The target is a LysR substrate-binding domain-containing protein from Acidobacteriota.

Target sequence: MIVGKNTIVTEFNLAHLSQNARTVRAEDVCREVREQLGDFSVDLVYRDRILTQRTRRYELHAAARASNVEILHTLLGVELKIGRRRLLCPDLATARYLSVFARVGCEAIAIPYDITQVSHVADLLESGLSRMLLLIAHLTEGRSSKLRQAVARRLFEEIRGNIASLGSGARIPEFNQNTRQRR

Starting minibinder sequence: SMTIREFAGEYVEKRYEGNLGLALIILSKPIFFELLVKRVKRRAKEKGIEASDEEIEEILKEIHEVLKKISQ

Computed backbone of the complex, before any changes:
Amino acid sequence: MIVGKNTIVTEFNLAHLSQNARTVRAEDVCREVREQLGDFSVDLVYRDRILTQRTRRYELHAAARASNVEILHTLLGVELKIGRRRLLCPDLATARYLSVFARVGCEAIAIPYDITQVSHVADLLESGLSRMLLLIAHLTEGRSSKLRQAVARRLFEEIRGNIASLGSGARIPEFNQNTRQRR
Amino acid sequence: SMTIREFAGEYVEKRYEGNLGLALIILSKPIFFELLVKRVKRRAKEKGIEASDEEIEEILKEIHEVLKKISQ
Repeated sequence: MIVGKNTIVTEFNLAHLSQNARTVRAEDVCREVREQLGDFSVDLVYRDRILTQRTRRYELHAAARASNVEILHTLLGVELKIGRRRLLCPDLATARYLSVFARVGCEAIAIPYDITQVSHVADLLESGLSRMLLLIAHLTEGRSSKLRQAVARRLFEEIRGNIASLGSGARIPEFNQNTRQRR
Repeated sequence: SMTIREFAGEYVEKRYEGNLGLALIILSKPIFFELLVKRVKRRAKEKGIEASDEEIEEILKEIHEVLKKISQ
């Protein structure tokens, strides 16, 4: 069989990409960031590495705009500053752990009982957050700061929502309202 | 069964369906291109399709050239 010059034996079927050559949207960038992160994203580390071990519930109460998250070394020890609040942490590993979820803006989270695990997963969480921010920067390079901000906001909202949906364990059982009122 | 060329083409088409601009960004930046090669290799292996990094790199370069032509 002789194939003429005008016949292409193998071609890629990419027609659907050309049908929508629109402006890059925040949701498209977010989907790509999620794909590039894979299992290293903060919410998947939470699901796969934290919720799979013995944990306790911690009420963090971080606001969605926890832009003022800092770890401080004071005379009292290691403190985590979240906006105007200061939390005395038992150690640096716990402060690092909580700081990631404070930056995400989580209300409540699960935290491992095992301090060795807290240290290990804090490394993973910090890496996941840092990689996400780097991916956002690379994928929005040369584009508006408005797009970068929209992408970041959407990703943090998604991660925060996924963590909330996965849960943090049972709250401390509350006593009868009347008992609490008298005391 | 499906060839690595068919798999890679389908993977890129489906992954970036509706966004030629994003596909071009990914294929043009070395850091993303290298990661895409590894991802295509892993996903192909999950489907029983073995290929070297070099084979996949050449295929993705061809896809990149096709997409650049389409974007003109």

All structures and changes in binding described here are computed from predicted interfaces, and none is measured.

## Design 1: E13D

Glu13, in the binder's first helix, packs against target Leu14 and His16. Shortening it to aspartate is predicted to stabilize the complex, and E13D enters the baseline. Asp13 keeps both contacts and adds hydrogen bonds to the His16 side chain and the backbone of target His16 and Leu17. The shorter side chain probably places its carboxylate better at the start of this target helix, where backbone NH groups are typically exposed.

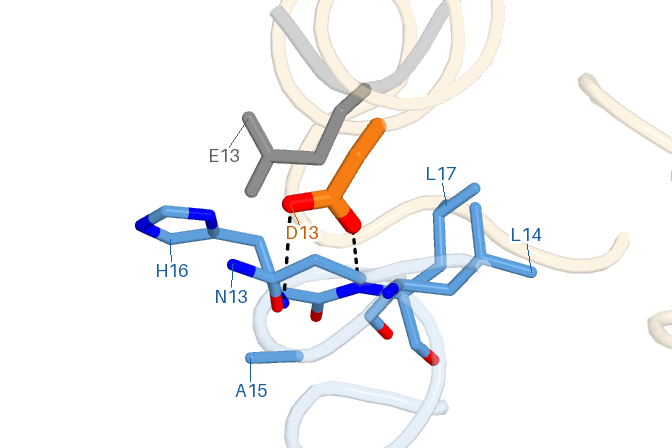
E13D beside target residues Asn13 to Leu17, with the old side chain in gray, the new one in orange and the target in blue. Each close-up shows one of several predicted models, with close polar atoms joined by dashes; the discussion ignores those that don't recur across predictions.

## Design 2: I26K

Ile26, in the binder's second helix, lies against target Glu32. With lysine here the design ranks worse and is set aside. No reliable binding pose emerges, so the contacts offer no explanation. The site may need compact hydrophobic packing more than a charge partner for the glutamate.

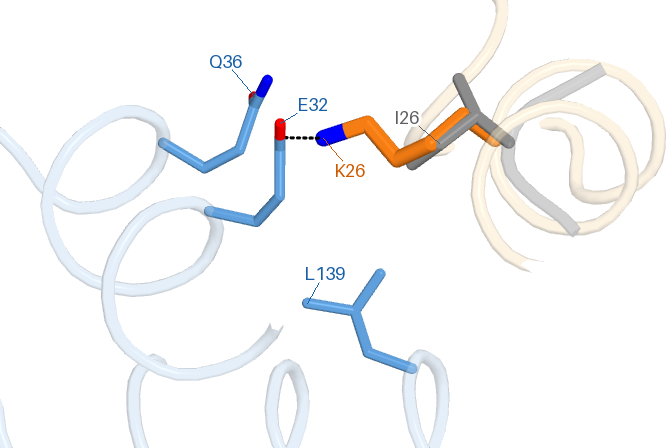
I26K with target Glu32, Gln36 and Leu139.

## Design 3: I59T

In the binder's fourth helix, Ile59 rests on target Phe12. The threonine variant is superior by the score and becomes the baseline. Thr59 still touches Phe12, while binder Val66 and Ile70 gain contacts with target Thr10 and Ile8, and binder Glu62 approaches the like-charged target Glu11. The helix may settle differently, but no new bond from threonine accounts for the gain.

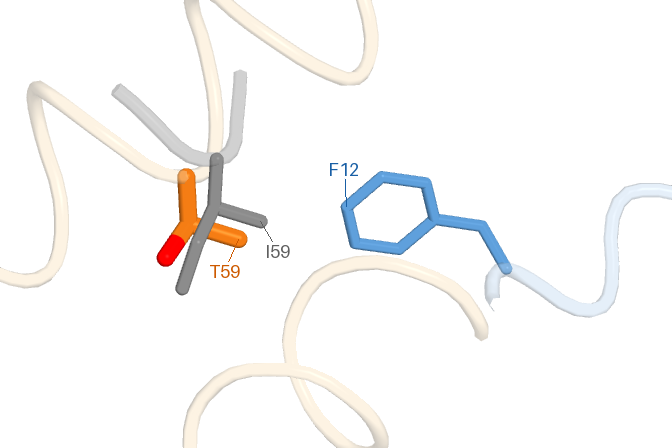
I59T with target Phe12.

## Design 4: L20K

Leu20, in the binder's second helix, only grazes target Leu17 and Ala21. When it becomes lysine, the modelled interaction gets weaker, so leucine stays. Lys20 brushes target Leu17 and Ser18 without finding a charge partner. Although backbone hydrogen bonds appear elsewhere, binder Leu67 loses target Leu14, suggesting that the charge disturbs a largely nonpolar patch.

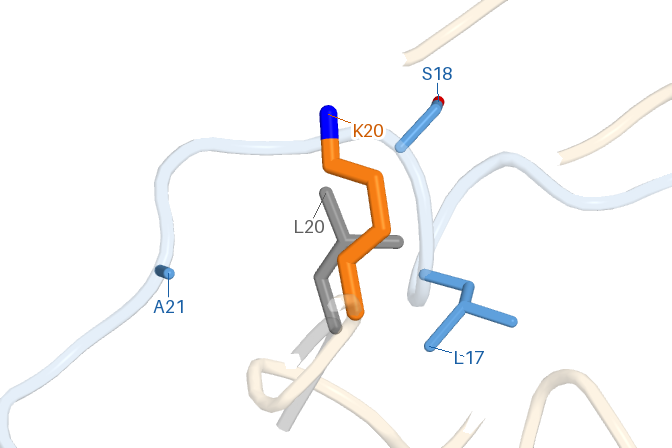
L20K with target Leu17, Ser18 and Ala21.

## Design 5: R5E

Arg5, in the binder's first helix, forms a salt bridge with target Glu11 and packs on Phe12. Reversing its charge is predicted to destabilize the complex, and the baseline stands. Glu5 retains the Phe12 contact but cannot pair with another acid. The lost salt bridge is the likely cost, along with some packing by the fourth helix.

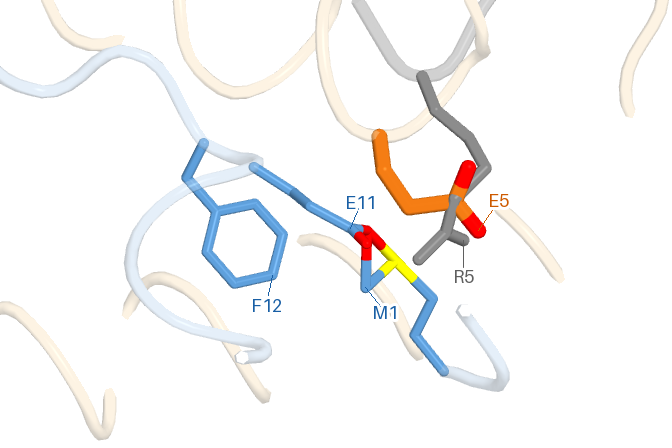
R5E with target Met1, Glu11 and Phe12.

## Design 6: L22G

Leu22 of the binder's second helix sits against target Asp28. The design with glycine in its place ranks far worse and is dropped. Its pose is too uncertain to interpret. Glycine removes the side chain and tends to loosen helices, so both packing and the binder's own structure may suffer.

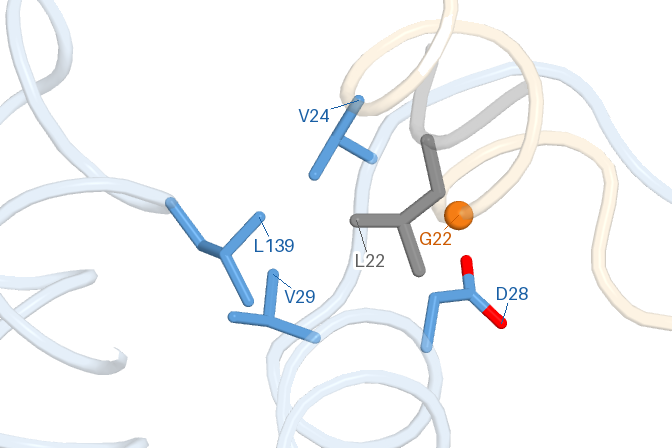
L22G with target Val24, Asp28, Val29 and Leu139.

## Design 7: E62Y

Glu62, in the binder's fourth helix, touches target Phe12 and lies near the negative charge of Glu11. Tyrosine at this position is inferior by the score and is not kept. Tyr62 makes no consistent target contact, and binder Val66 and Leu67 lose target Thr10 and Leu14, respectively. Any relief of repulsion is apparently outweighed by the lost packing.

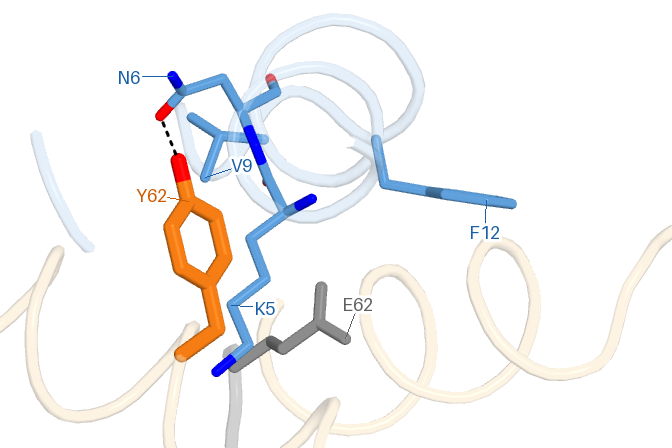
E62Y with target Lys5, Asn6, Val9 and Phe12.

## Design 8: I31F and F32L

Two neighbors in the binder's third helix change together: Ile31, which touches target His138, and Phe32, which contacts target Gln36, Leu135, His138 and Leu139. The modelled interaction gets stronger, and both substitutions are carried forward. Phe31 covers Leu134 as well as His138, while Leu32 keeps only His138 and Leu139. Elsewhere, binder Arg39 gains a salt bridge with target Glu32. Moving the aromatic ring may suit this hydrophobic helix face, though neither substitution can be credited alone.

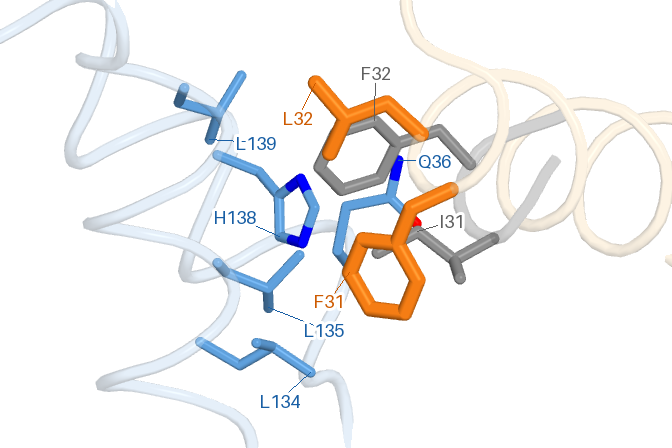
I31F and F32L with target Gln36, Leu134, Leu135, His138 and Leu139.

## Design 9: I26Y

Binder Ile26, which now packs against both Glu32 and Leu139 of the target, is replaced by tyrosine. This design ranks worse, leaving the baseline unchanged. Tyr26 keeps that packing and hydrogen-bonds to target Glu32 and Gln36, but the salt bridge from binder Arg39 to Glu32 disappears, as does a backbone hydrogen bond between binder Gly18 and target Arg22. Like lysine, tyrosine may be too long and polar for the site.

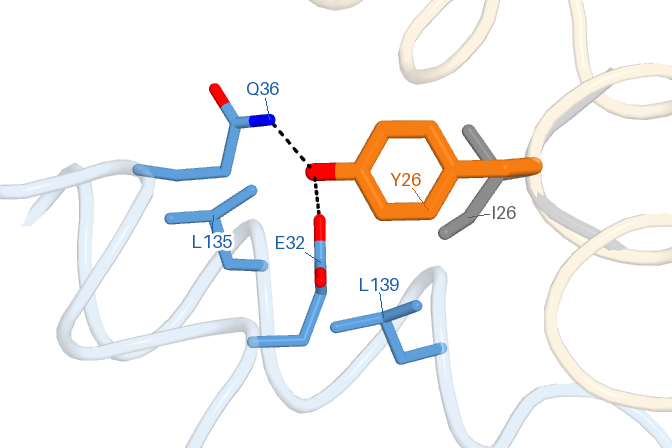
I26Y with target Glu32, Gln36, Leu135 and Leu139.

## Design 10: K29Y

Lys29, in the loop after the binder's second helix, forms a salt bridge with target Glu141. Tyrosine here is predicted to destabilize the complex greatly, so lysine is retained. The ring merely packs against Glu141, which is evidently a poor replacement for a complementary charge.

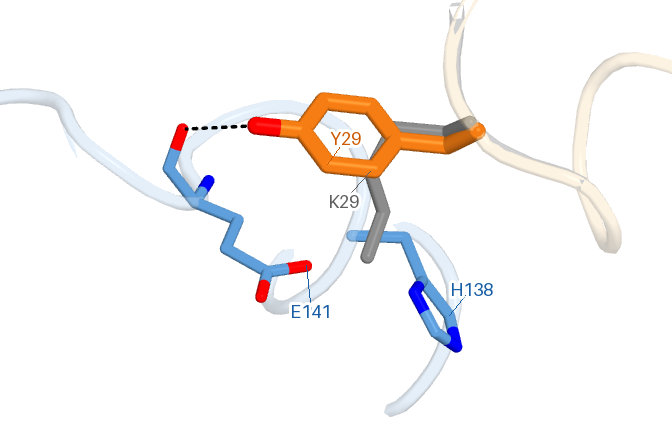
K29Y with target His138 and Glu141.

## Design 11: Y11N and L35M

Tyr11, in the binder's first helix, makes glancing contact with target Glu35, while Leu35, in its third, packs on target Gln36. Changed together to asparagine and methionine, they give a design that is inferior by the score, and neither is adopted. Met35 reaches target Leu135 as well, but Asn11 has no lasting target contact, and the backbone bond between binder Gly18 and target Arg22 is lost. Either substitution could be responsible.

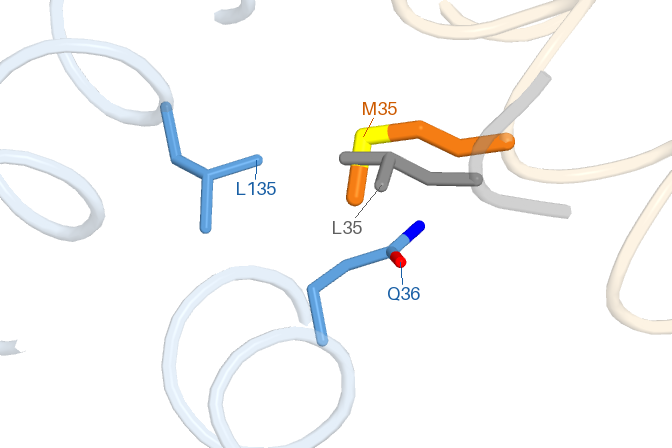
L35M with target Gln36 and Leu135.

## Design 12: R15Q

Arg15, in the binder's first helix, forms a salt bridge with target Glu32 and packs on Glu35. It also hydrogen-bonds to the backbone of target Arg31 and lies against that residue's positive side chain. With glutamine, the modelled interaction gets much stronger, and R15Q joins the baseline. Gln15 only skims Glu32 and Glu35, but new hydrogen bonds link binder Tyr11 to target Glu35 and binder Arg39 to target Gln36. Removing the repulsion and making room for these neighbors probably outweighs the bonds given up.

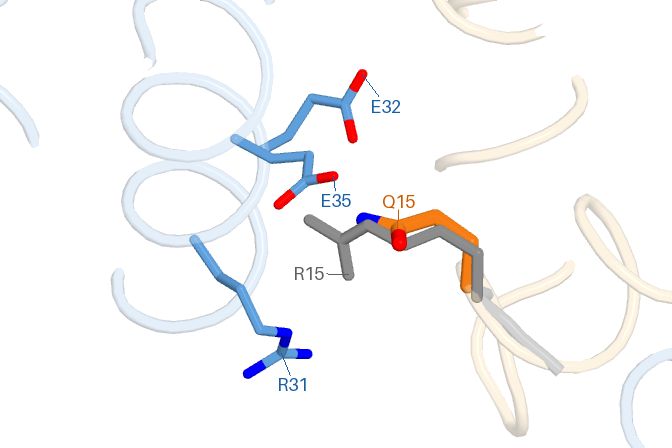
R15Q with target Arg31, Glu32 and Glu35.

## Design 13: T59I

Binder Thr59, packed against target Phe12, reverts to isoleucine. The design ranks about the same, and threonine remains. Ile59 also touches Phe12, while binder Val66 loses target Thr10 and binder Glu62 no longer lies close to target Glu11. These shifts may cancel, and the earlier advantage of threonine seems either fragile or dependent on the surrounding sequence.

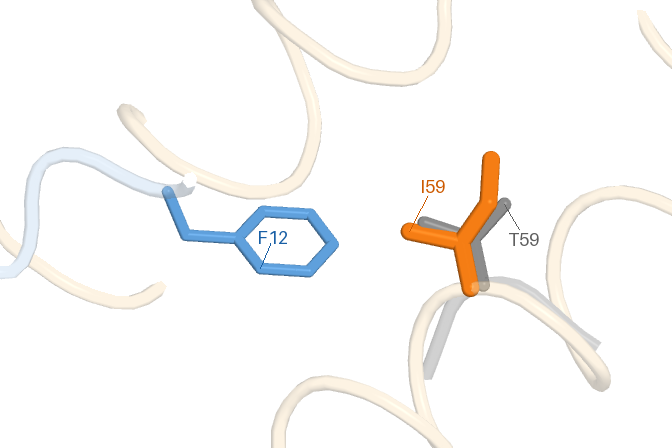
T59I with target Phe12.

## Design 14: R43L

Arg43, in the binder's third helix, makes a salt bridge with target Glu35. Substituting leucine weakens the modelled interaction, so arginine is kept. Leu43 has no persistent target contact, and the hydrogen bonds from binder Tyr11 and Arg39 to target Glu35 and Gln36 also vanish. The arginine may help organize this polar network.

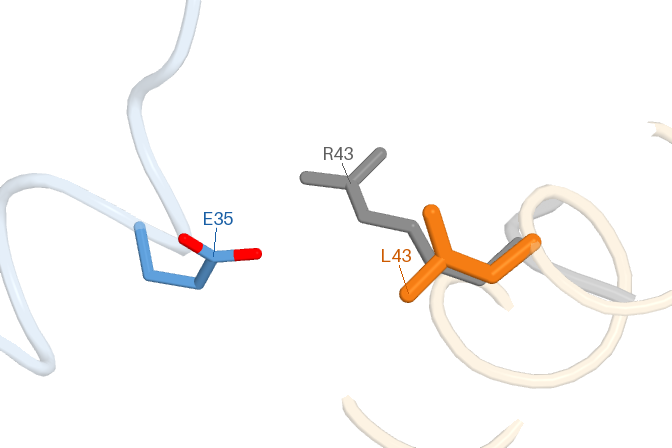
R43L with target Glu35.

## Design 15: R39Q

One turn earlier in that helix, binder Arg39 forms a salt bridge with target Glu32, packs on Glu35 and hydrogen-bonds to Gln36. The glutamine variant ranks far worse and is discarded. Gln39 hydrogen-bonds to the side chain and backbone of Glu35 but loses Glu32 and Gln36. Arginine's reach and charge appear necessary to span this acidic surface.

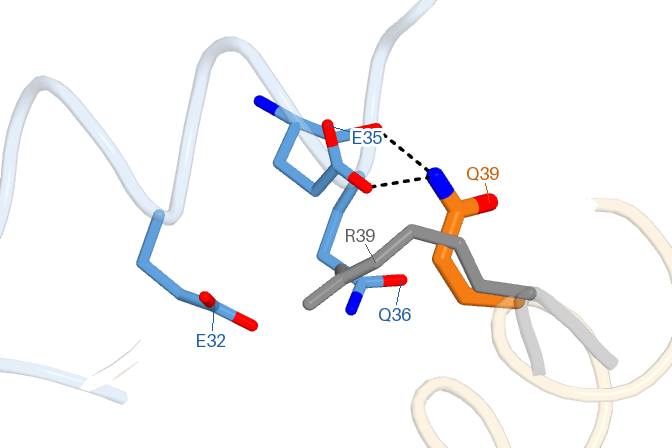
R39Q with target Glu32, Glu35 and Gln36.

## The final design and the target's preferences

The best design overall is design 12, which carries E13D, R15Q, I31F, F32L and I59T. It ranks far better than the starting binder, and its interface is predicted with confidence.

Final sequence: SMTIREFAGEYVDKQYEGNLGLALIILSKPFLFELLVKRVKRRAKEKGIEASDEEIEETLKEIHEVLKKISQ

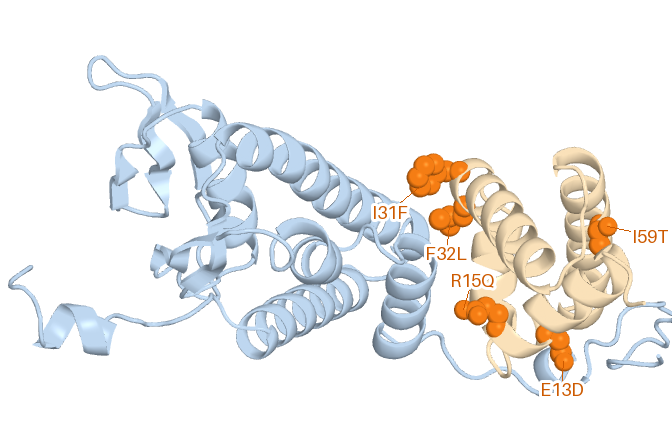
The whole final complex, with the target in pale blue, the binder in pale orange and side chains that differ from the start as orange spheres.

The predictions favor positive side chains facing the target's glutamates: binder Arg39 at Glu32, Arg43 at Glu35, Lys29 at Glu141 and Arg5 at Glu11. Position 15 differs, preferring neutral glutamine to an arginine that crowds target Arg31. At position 13, a short acidic side chain is favored for hydrogen bonding to the target backbone from Ala15 to Leu17.

The modelled interface also rests on hydrophobic packing. Binder Phe31 and Leu32 together cover target Leu134, His138 and Leu139, while Leu20, Leu22 and Ile26 each outperform the replacements tried. The fourth helix lies along target Ile8, Thr10, Phe12 and Leu14, with position 59 accepting either threonine or isoleucine.

The predictions disfavor removing the charges at binder positions 5, 29, 39 and 43, introducing lysine at 20 or 26, placing glycine at 22, and putting a bulky tyrosine at 26 or 62, even where it adds hydrogen bonds or removes a repulsion.